Interviewer: The binder covers a patch of helix, strand and loop on a Caudoviricetes head-to-tail adaptor, where methionines and tryptophans lie among polar residues.

The target is: MTEQNPPLALTLTTSRPADAQEIDDLINGTGAMMWSWWSGWAKKTVDGVDGWEFAHDNADTEIEGAGDVTTWVSNQQIFDAAGRFIAEGRLQYDVKDVMTESIGYLDASDADVVLQYAVLGEAIFG

The starting minibinder is: RRRYPSPREQLAYGVLNLLQAEEYLKNGGFEGVVQEPPSEEEVQRVLDRYSEEELREMYEELLERRRRR

Folding the sequences together gives this model.
């Protein structure tokens, strides 16, 4: 590392092939769905686009649990959310495995944040 | 506001979620099949049966099985 004026920067841009199985593992294999604001999840194709539908607490009401909201997101929206999480510098554990093998290596807390990014636009609950 | 689960409850939810997910994935991982968190009654039965240490071992074993690496 580097580093120093204006700060010196090394800018890296990378991508890898991704597999829809990584999303199944993210949702069902990390423990993310143990949080009480997730009340349902199902694989669902909408207009020919594979994705997932989530039932979750309504972020826009002061009465928690007063009516679950259902939101559909595509598989790519979930991968984009994982990319955002990583770009924010928040990935601290299992970095090599997440970056090179599967987003299913995220722990339950990080996976929950990624799913909130995809479904809600930001991490609101927790 | 919503009550956060205790560490022991989190382990019970985690074990039950991973067991449910293992069954779904083994059976093909399915378009349109709705998955839900385990009920409070089911969680309580697990808490009544297993110690925290037993639940932690179960949880870690299930995670290792899923990761294959």
């Amino acid at each position: 590392m580097t580093e120093q004026n204006p700060p010196l920067a090394l800018t890296l841009t990378t991508s890898r092939p991704a597999d829809a199985q990584e999303i199944d593992d993210l949702i069902n294999g990390t423990g993310a769905m143990m949080w009480s604001w997730w009340s349902g999840w199902a694989k669902k194709t909408v207009d020919g686009v594979d994705g997932w539908e989530f039932a979750h607490d309504n972020a826009d009401t002061e009465i928690e649990g007063a009516g679950d909201v259902t939101t559909w997101v595509s598989n790519q929206q979930i991968f984009d959310a994982a990319g955002r999480f990583i770009a924010e510098g928040r990935l601290q554990y299992d970095v090599k495995d997440v970056m090179t093998e599967s987003i299913g290596y995220l722990d339950a807390s990080d996976a929950d944040v990624v799913l909130q990014y995809a479904v809600l636009g930001e991490a609101i609950f927790g | 506001r919503r009550r956060y689960p205790s560490p022991r409850e989190q382990l019970a939810y985690g074990v039950l979620n991973l067991l449910q997910a293992e069954e779904y994935l083994k059976n093909g991982g399915f378009e349109g099949v709705v998955q839900e968190p385990p009920s409070e009654e089911e969680v309580q039965r697990v808490l009544d049966r297993y110690s925290e240490e037993e639940l932690r071992e179960m949880y870690e074993e299930l995670l290792e099985r899923r990761r294959r690496r």

Designer: All structures and outcomes here are computed, not measured. Each mutant carries swaps in the binder and is compared with the running best.

Interviewer: Take tyrosine 4 to phenylalanine and arginine 66 to lysine. Tyr4 touches target Trp35 and Trp37; Arg66 touches target Gly29 and pairs with Asp25. What happens to complex formation?

Designer: It's predicted to be disfavoured. No reliable pose emerges to explain why.

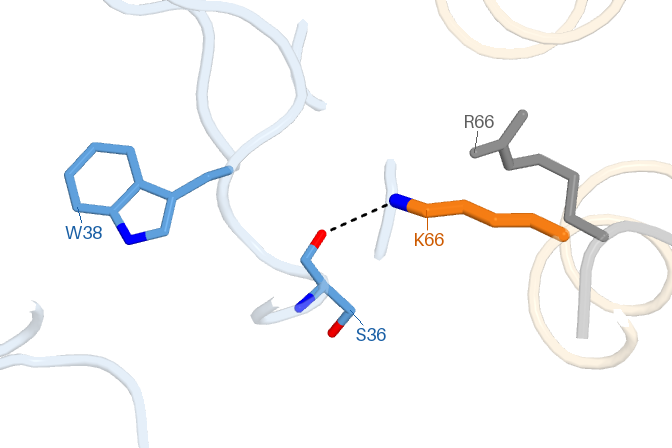
Arginine 66 to lysine, old binder overlaid on the new pose, with the old side chain gray, the new orange, and target Ser36 and Trp38 blue. Throughout, dashed lines are the polar contacts of just the one model drawn; the discussion ignores those that don't recur across predictions.

Interviewer: Are glutamine 10 to methionine, phenylalanine 30 to leucine and glutamine 44 to glutamate bad news? Gln10 touches target Met34, Phe30 grazes target Lys43, and Gln44 lacks lasting contacts.

Designer: No, predicted binding is about level, so they aren't kept. Met10 adds target Trp35, while the other two sit free.

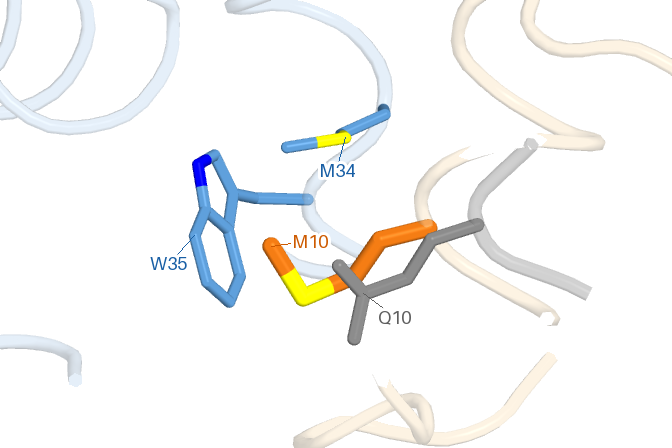
Glutamine 10 to methionine, with target Met34 and Trp35.

Interviewer: In the helices, do asparagine 17 to valine, leucine 63 to lysine and arginine 66 to methionine weaken or strengthen binding? Asn17 grazes target Met33 and Met34, Leu63 grazes target Gly29, and Arg66 has that Asp25 salt bridge.

Designer: They greatly strengthen predicted binding, and this becomes the running best. Val17 nestles against both methionines, Lys63 grazes target Thr30 and Asp107, and Met66 keeps only target Gly29. Matching nonpolar surfaces may help, though no swap is isolated.

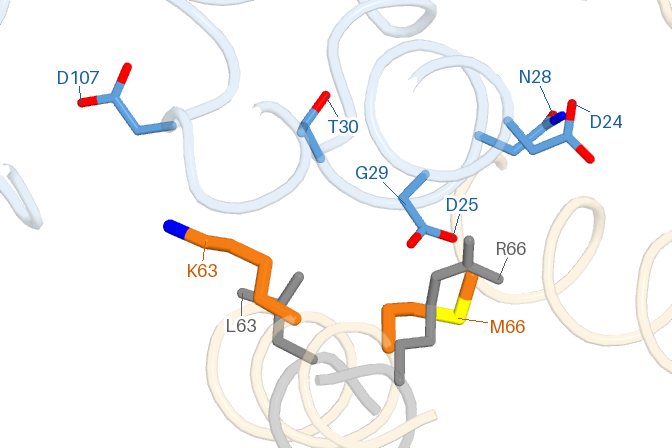
Arginine 66 to methionine and leucine 63 to lysine, with target Asp25, Gly29, Thr30 and Asp107.

Interviewer: Consider arginine 2 to lysine, leucine 18 to aspartate and alanine 21 to lysine. Arg2 sits free, Leu18 covers target Gly29 and Gly31, and Ala21 meets target Asn28. Does this mutant hold on as well?

Designer: No, it's predicted to hold far less well. Its pose is uncertain, but burying charges on the binder's first helix is plausibly costly.

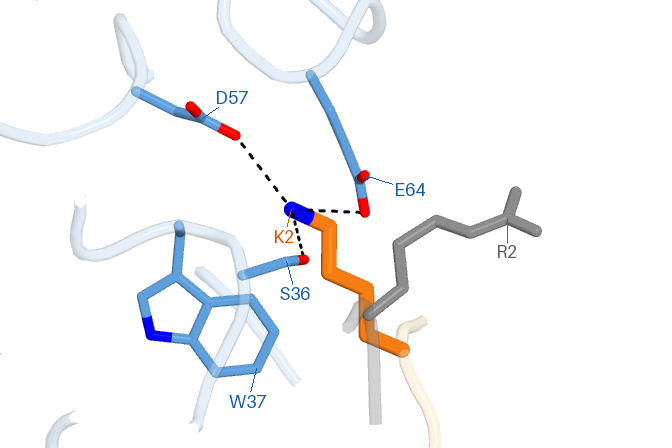
Arginine 2 to lysine, old binder overlaid on the new pose, with target Ser36, Asp57 and Glu64.

Interviewer: How does glutamate 31 to leucine affect complex formation? This loop residue touches target Lys43 and Lys44 and hydrogen-bonds to Thr45.

Designer: It's predicted to be strongly disfavoured. Leucine still touches the lysines but loses Thr45, suggesting that polarity or negative charge matters here.

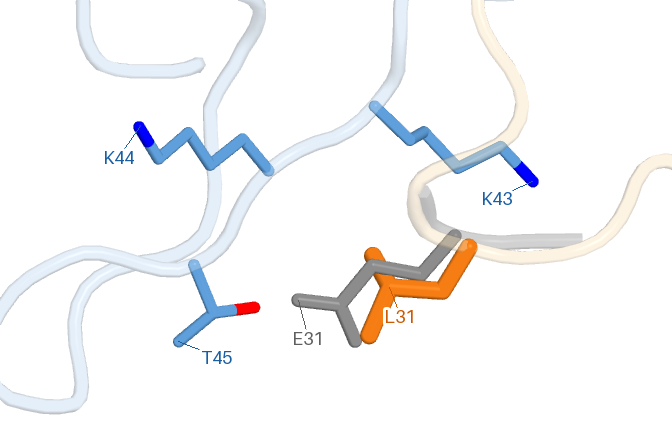
Glutamate 31 to leucine, with target Lys43, Lys44 and Thr45.

Interviewer: In that loop, are phenylalanine 30 to tyrosine and proline 37 to alanine bad news? Phe30 grazes target Lys43; Pro37 rests against target Ser39 and Trp41.

Designer: No, predicted binding rises, and both carry forward. Tyr30 has no lasting contact, while Ala37 bonds backbone to backbone with target Ser39. Alanine supplies the amide hydrogen that proline lacks, which may contribute.

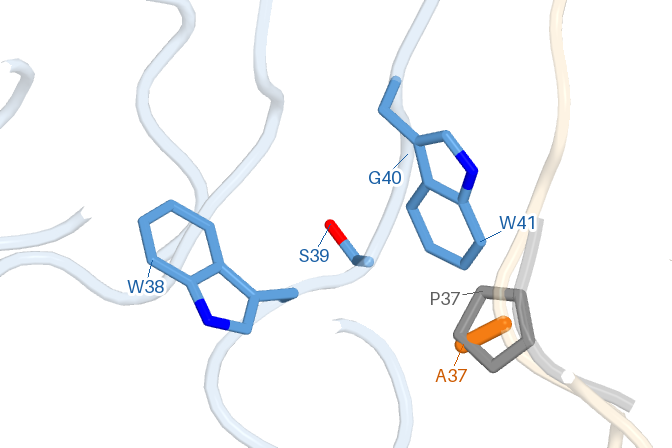
Proline 37 to alanine, with target Ser39 and Trp41.

Interviewer: Do arginine 8 to lysine, valine 17 to isoleucine and valine 34 to threonine weaken or strengthen binding? Arg8 sits free, Val17 touches target Met33 and Met34, and Val34 covers target Ala42.

Designer: They weaken it in the prediction. Ile17 adds target Trp41, but Thr34 only brushes Ala42, and binder Gly32 loses its backbone bond to target Lys43. The loop may sit less snugly.

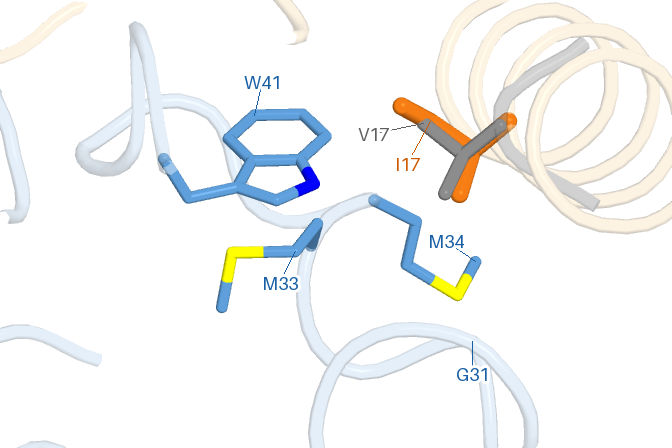
Valine 17 to isoleucine, with target Met33, Met34 and Trp41.

Interviewer: Take arginine 3 to tyrosine, glycine 32 to glutamine and arginine 67 to tyrosine. The Arg3 and Gly32 backbones bond to target Ser36 and Lys43 respectively; Arg67 pairs with target Asp94 and touches Tyr105. Is the hold as good?

Designer: No, it's computed to be far poorer. Both bonds and the salt bridge vanish, and binder Glu31 loses contacts, perhaps because the loop needs glycine's flexibility.

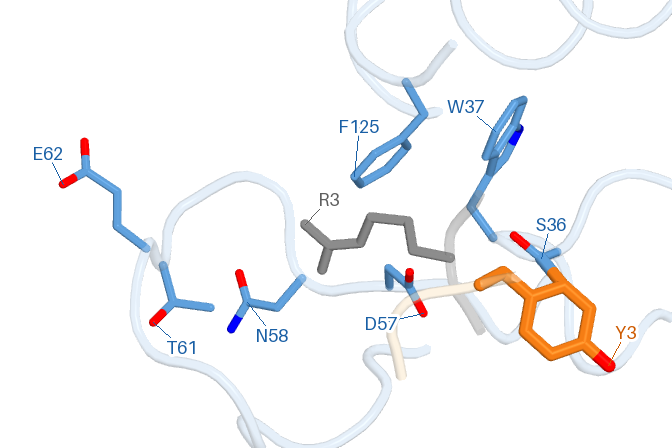
Arginine 3 to tyrosine, with target Ser36, Asp57 and Phe125.

Interviewer: Predict complex formation for arginine 3 to isoleucine, alanine 37 to leucine and arginine 69 to histidine. The originals engage target Ser36, Ser39 and Asp25 respectively.

Designer: It's expected to be strongly disfavoured. Leu37 keeps its backbone bond, but the Ser36 bond and Asp25 salt bridge go. Those losses or leucine's bulk could be responsible.

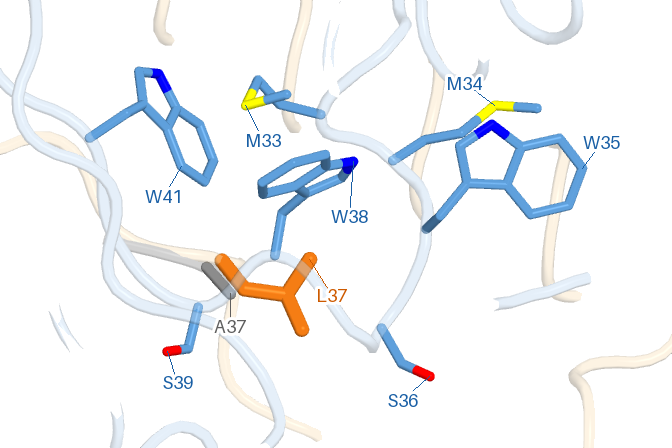
Alanine 37 to leucine, with target Met34, Ser36 and Ser39.

Interviewer: Are tyrosine 4 to phenylalanine, glycine 29 to serine and glutamate 36 to lysine bad news? Tyr4 touches target Trp37 and Gly126, binder Gly29 bonds to target Lys43, and Glu36 skims target Ser39 through Trp41.

Designer: Yes, predicted binding suffers badly. Phe4 and Lys36 keep similar contacts, but Ser29 loses the backbone bond, possibly by reshaping the loop.

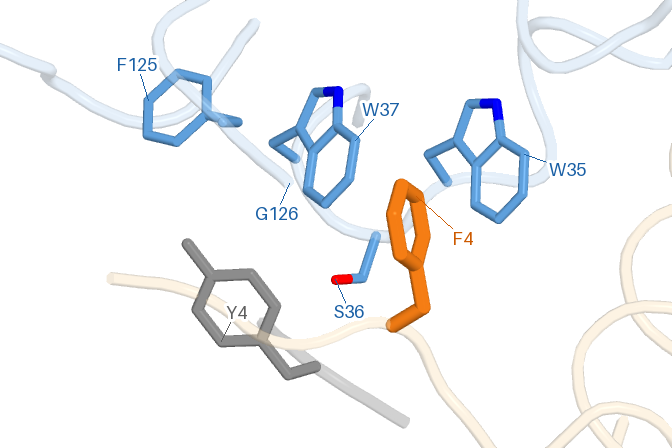
Tyrosine 4 to phenylalanine, with target Trp37 and Gly126.

Interviewer: Does glutamine 35 to isoleucine weaken or strengthen binding? This loop glutamine hydrogen-bonds to target Asn28 and Trp41.

Designer: It sharply weakens modelled binding. Isoleucine retains packing and a backbone bond with Trp41, so the lost side-chain hydrogen bonds probably matter.

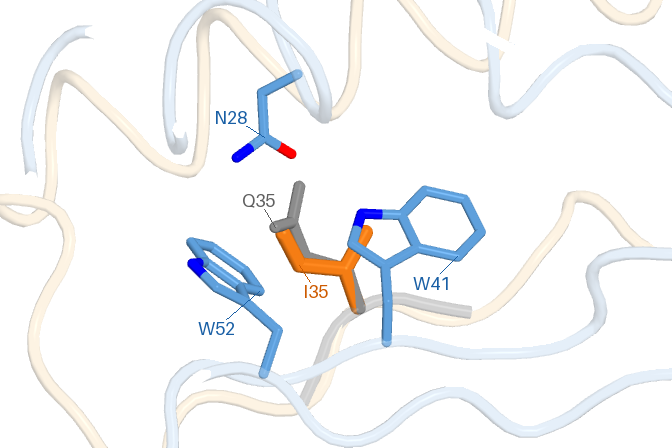
Glutamine 35 to isoleucine, with target Asn28, Trp41 and Trp52.

Interviewer: Consider glutamine 10 to phenylalanine, alanine 37 to arginine and tyrosine 59 to asparagine. Gln10 and Tyr59 touch target Met34; Ala37 bonds to target Ser39. Does this mutant hold on as well?

Designer: No, it's predicted to hold less well. Arg37 keeps its bond, Phe10 loses glutamine's bond to the Met34 backbone, and Asn59 disengages. The pose also shifts, obscuring the cause.

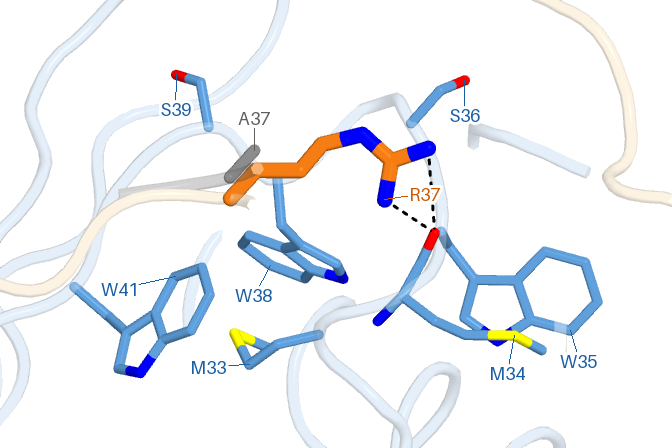
Alanine 37 to arginine, with target Met34, Ser36 and Ser39.

Interviewer: How do serine 6 to threonine and valine 34 to threonine affect complex formation? Ser6 sits free; Val34 covers target Ala42.

Designer: It's predicted to be disfavoured. Thr6 stays free and Thr34 again only brushes Ala42, suggesting that spot prefers valine's methyl to a hydroxyl.

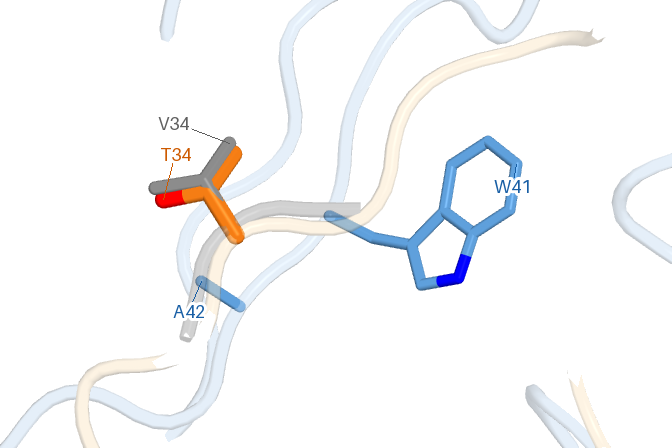
Valine 34 to threonine, with target Trp41 and Ala42.

Interviewer: Is tyrosine 59 to lysine bad news? From the third helix, Tyr59 leans on target Met34.

Designer: Yes, predicted binding drops steeply. Lysine merely grazes target Thr30, Met34 and Ala108. A broad ring probably covers methionine better than a charged chain does.

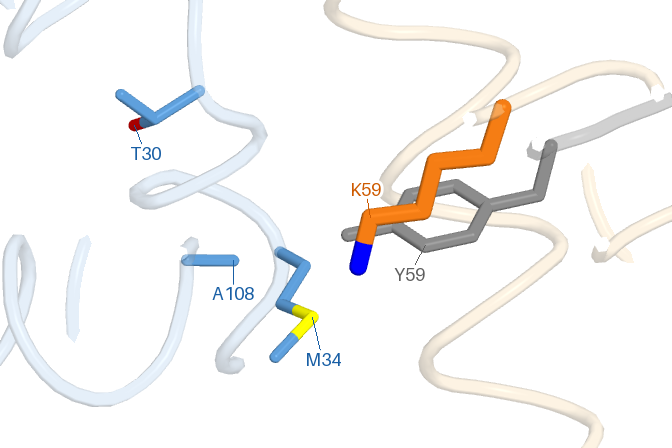
Tyrosine 59 to lysine, with target Thr30, Met34 and Ala108.

Interviewer: Do tyrosine 4 to histidine and glutamine 10 to arginine weaken or strengthen binding? Tyr4 touches target Trp37 and Gly126; Gln10 touches target Met34 and Trp35.

Designer: They're expected to weaken it. His4 only grazes Gly126, and Arg10 keeps the packing but loses the bond to Met34. Either loss could matter.

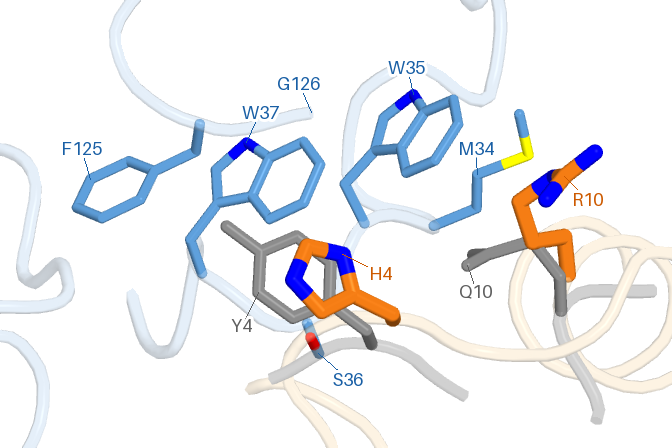
Tyrosine 4 to histidine and glutamine 10 to arginine, with target Met34, Trp35, Trp37 and Gly126.

Interviewer: Take arginine 1 to methionine, glutamine 10 to arginine and glycine 14 to alanine. Arg1 pairs with target Asp57; Gln10 bonds to target Met34, which Gly14 grazes. Is the hold as good?

Designer: No, it's predicted to be much poorer. The salt bridge and hydrogen bond disappear. Ala14 presses on Met34 while binder Tyr59 leaves it, possibly through crowding.

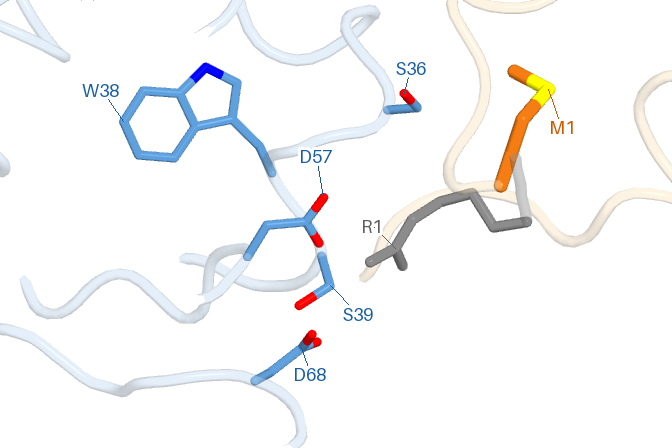
Arginine 1 to methionine, with target Ser36 and Asp57.

Interviewer: Predict complex formation for glutamate 31 to glutamine, valine 33 to tyrosine and alanine 37 to leucine. Glu31 spans target Lys43 through Thr45, Val33 skims target Trp41 and Ala42, and Ala37 bonds to target Ser39.

Designer: It's computed to be strongly disfavoured. Tyr33 and Leu37 keep those contacts, but Gln31 loses Lys43 and the Thr45 backbone, and binder Val34 leaves Ala42. Lost charge or added bulk may explain it.

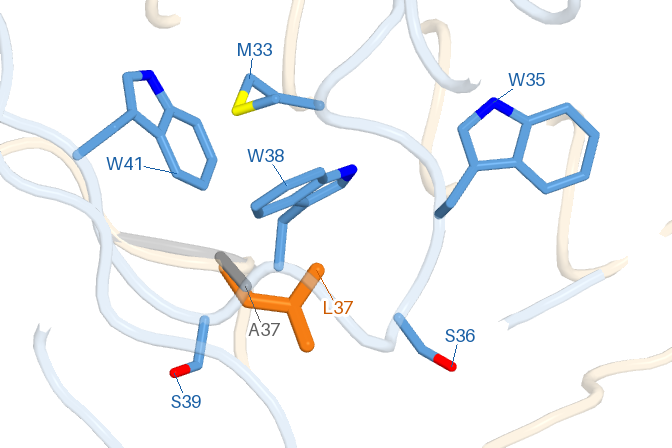
Alanine 37 to leucine, with target Ser36 and Ser39.

Interviewer: Are arginine 1 to alanine, alanine 21 to glutamate and glutamine 35 to methionine bad news? Arg1 pairs with target Asp57, Ala21 touches target Asn28, and Gln35 bonds to target Asn28 and Trp41.

Designer: Yes, predicted binding suffers severely. Without a trustworthy pose, disruption around Asn28 is only a guess.

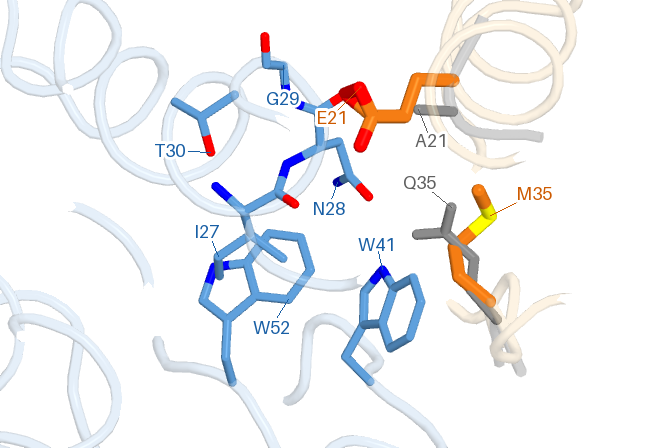
Glutamine 35 to methionine and alanine 21 to glutamate, with target Asn28 and Trp41.

Interviewer: Does tyrosine 24 to valine weaken or strengthen binding? From the first helix, Tyr24 rests against target Asn28.

Designer: It strengthens predicted binding and becomes the running best. Val24 has no lasting contact, but binder Val17, Leu18 and Tyr30 gain target Trp41, Gly29 and Asp24 respectively. Although some loop contacts go, removing the ring may let its neighbours settle closer.

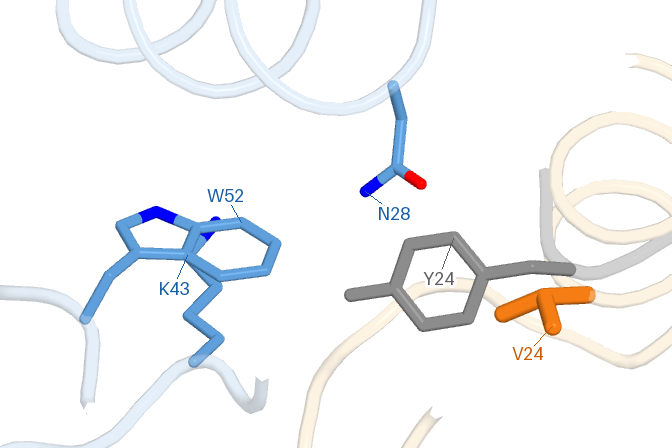
Tyrosine 24 to valine, with target Asn28, Lys43 and Trp52.

Interviewer: Which design is best overall?

Designer: That mutant, which carries Val17, Val24, Tyr30, Ala37, Lys63 and Met66. Its interface is confidently modelled, and it's predicted to bind far better than the start.

Its sequence is: RRRYPSPREQLAYGVLVLLQAEEVLKNGGYEGVVQEAPSEEEVQRVLDRYSEEELREMYEELKERMRRR

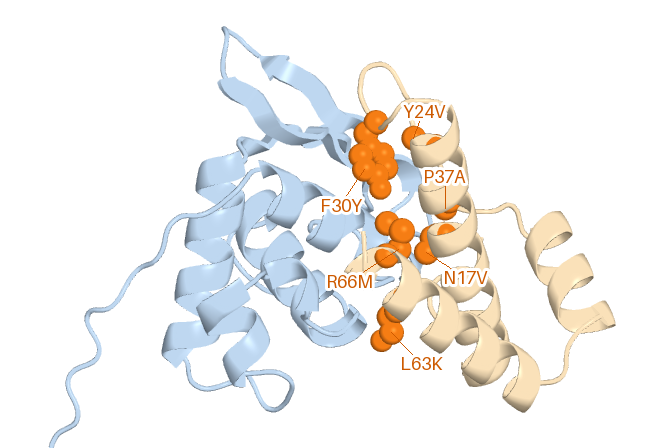
The final complex, target pale blue and binder pale orange, with side chains that differ from the start as orange spheres.

Interviewer: What does this target want from a binder?

Designer: The predictions favour nonpolar cover for target Gly29, Met33 and Met34, supplied by binder Val17, Leu18, Met66 and an aromatic Tyr59, with Gln10 bonding to the backbone there.

Along the target's strand, they favour binder Gln35 for its hydrogen bonds, an acidic residue at 31, a nonpolar one at 34, and a small one with a free backbone amide at 37. Modest side chains at binder 21 and 24 appear to leave room near target Asn28, where binder Tyr30 settles.

They argue against charges at binder 18, 21 and 59, and against greasy replacements for Glu31 or Gln35. More tentatively, since these swaps come in groups, avoid bulk at binder 37 and keep its loop glycines at 29 and 32.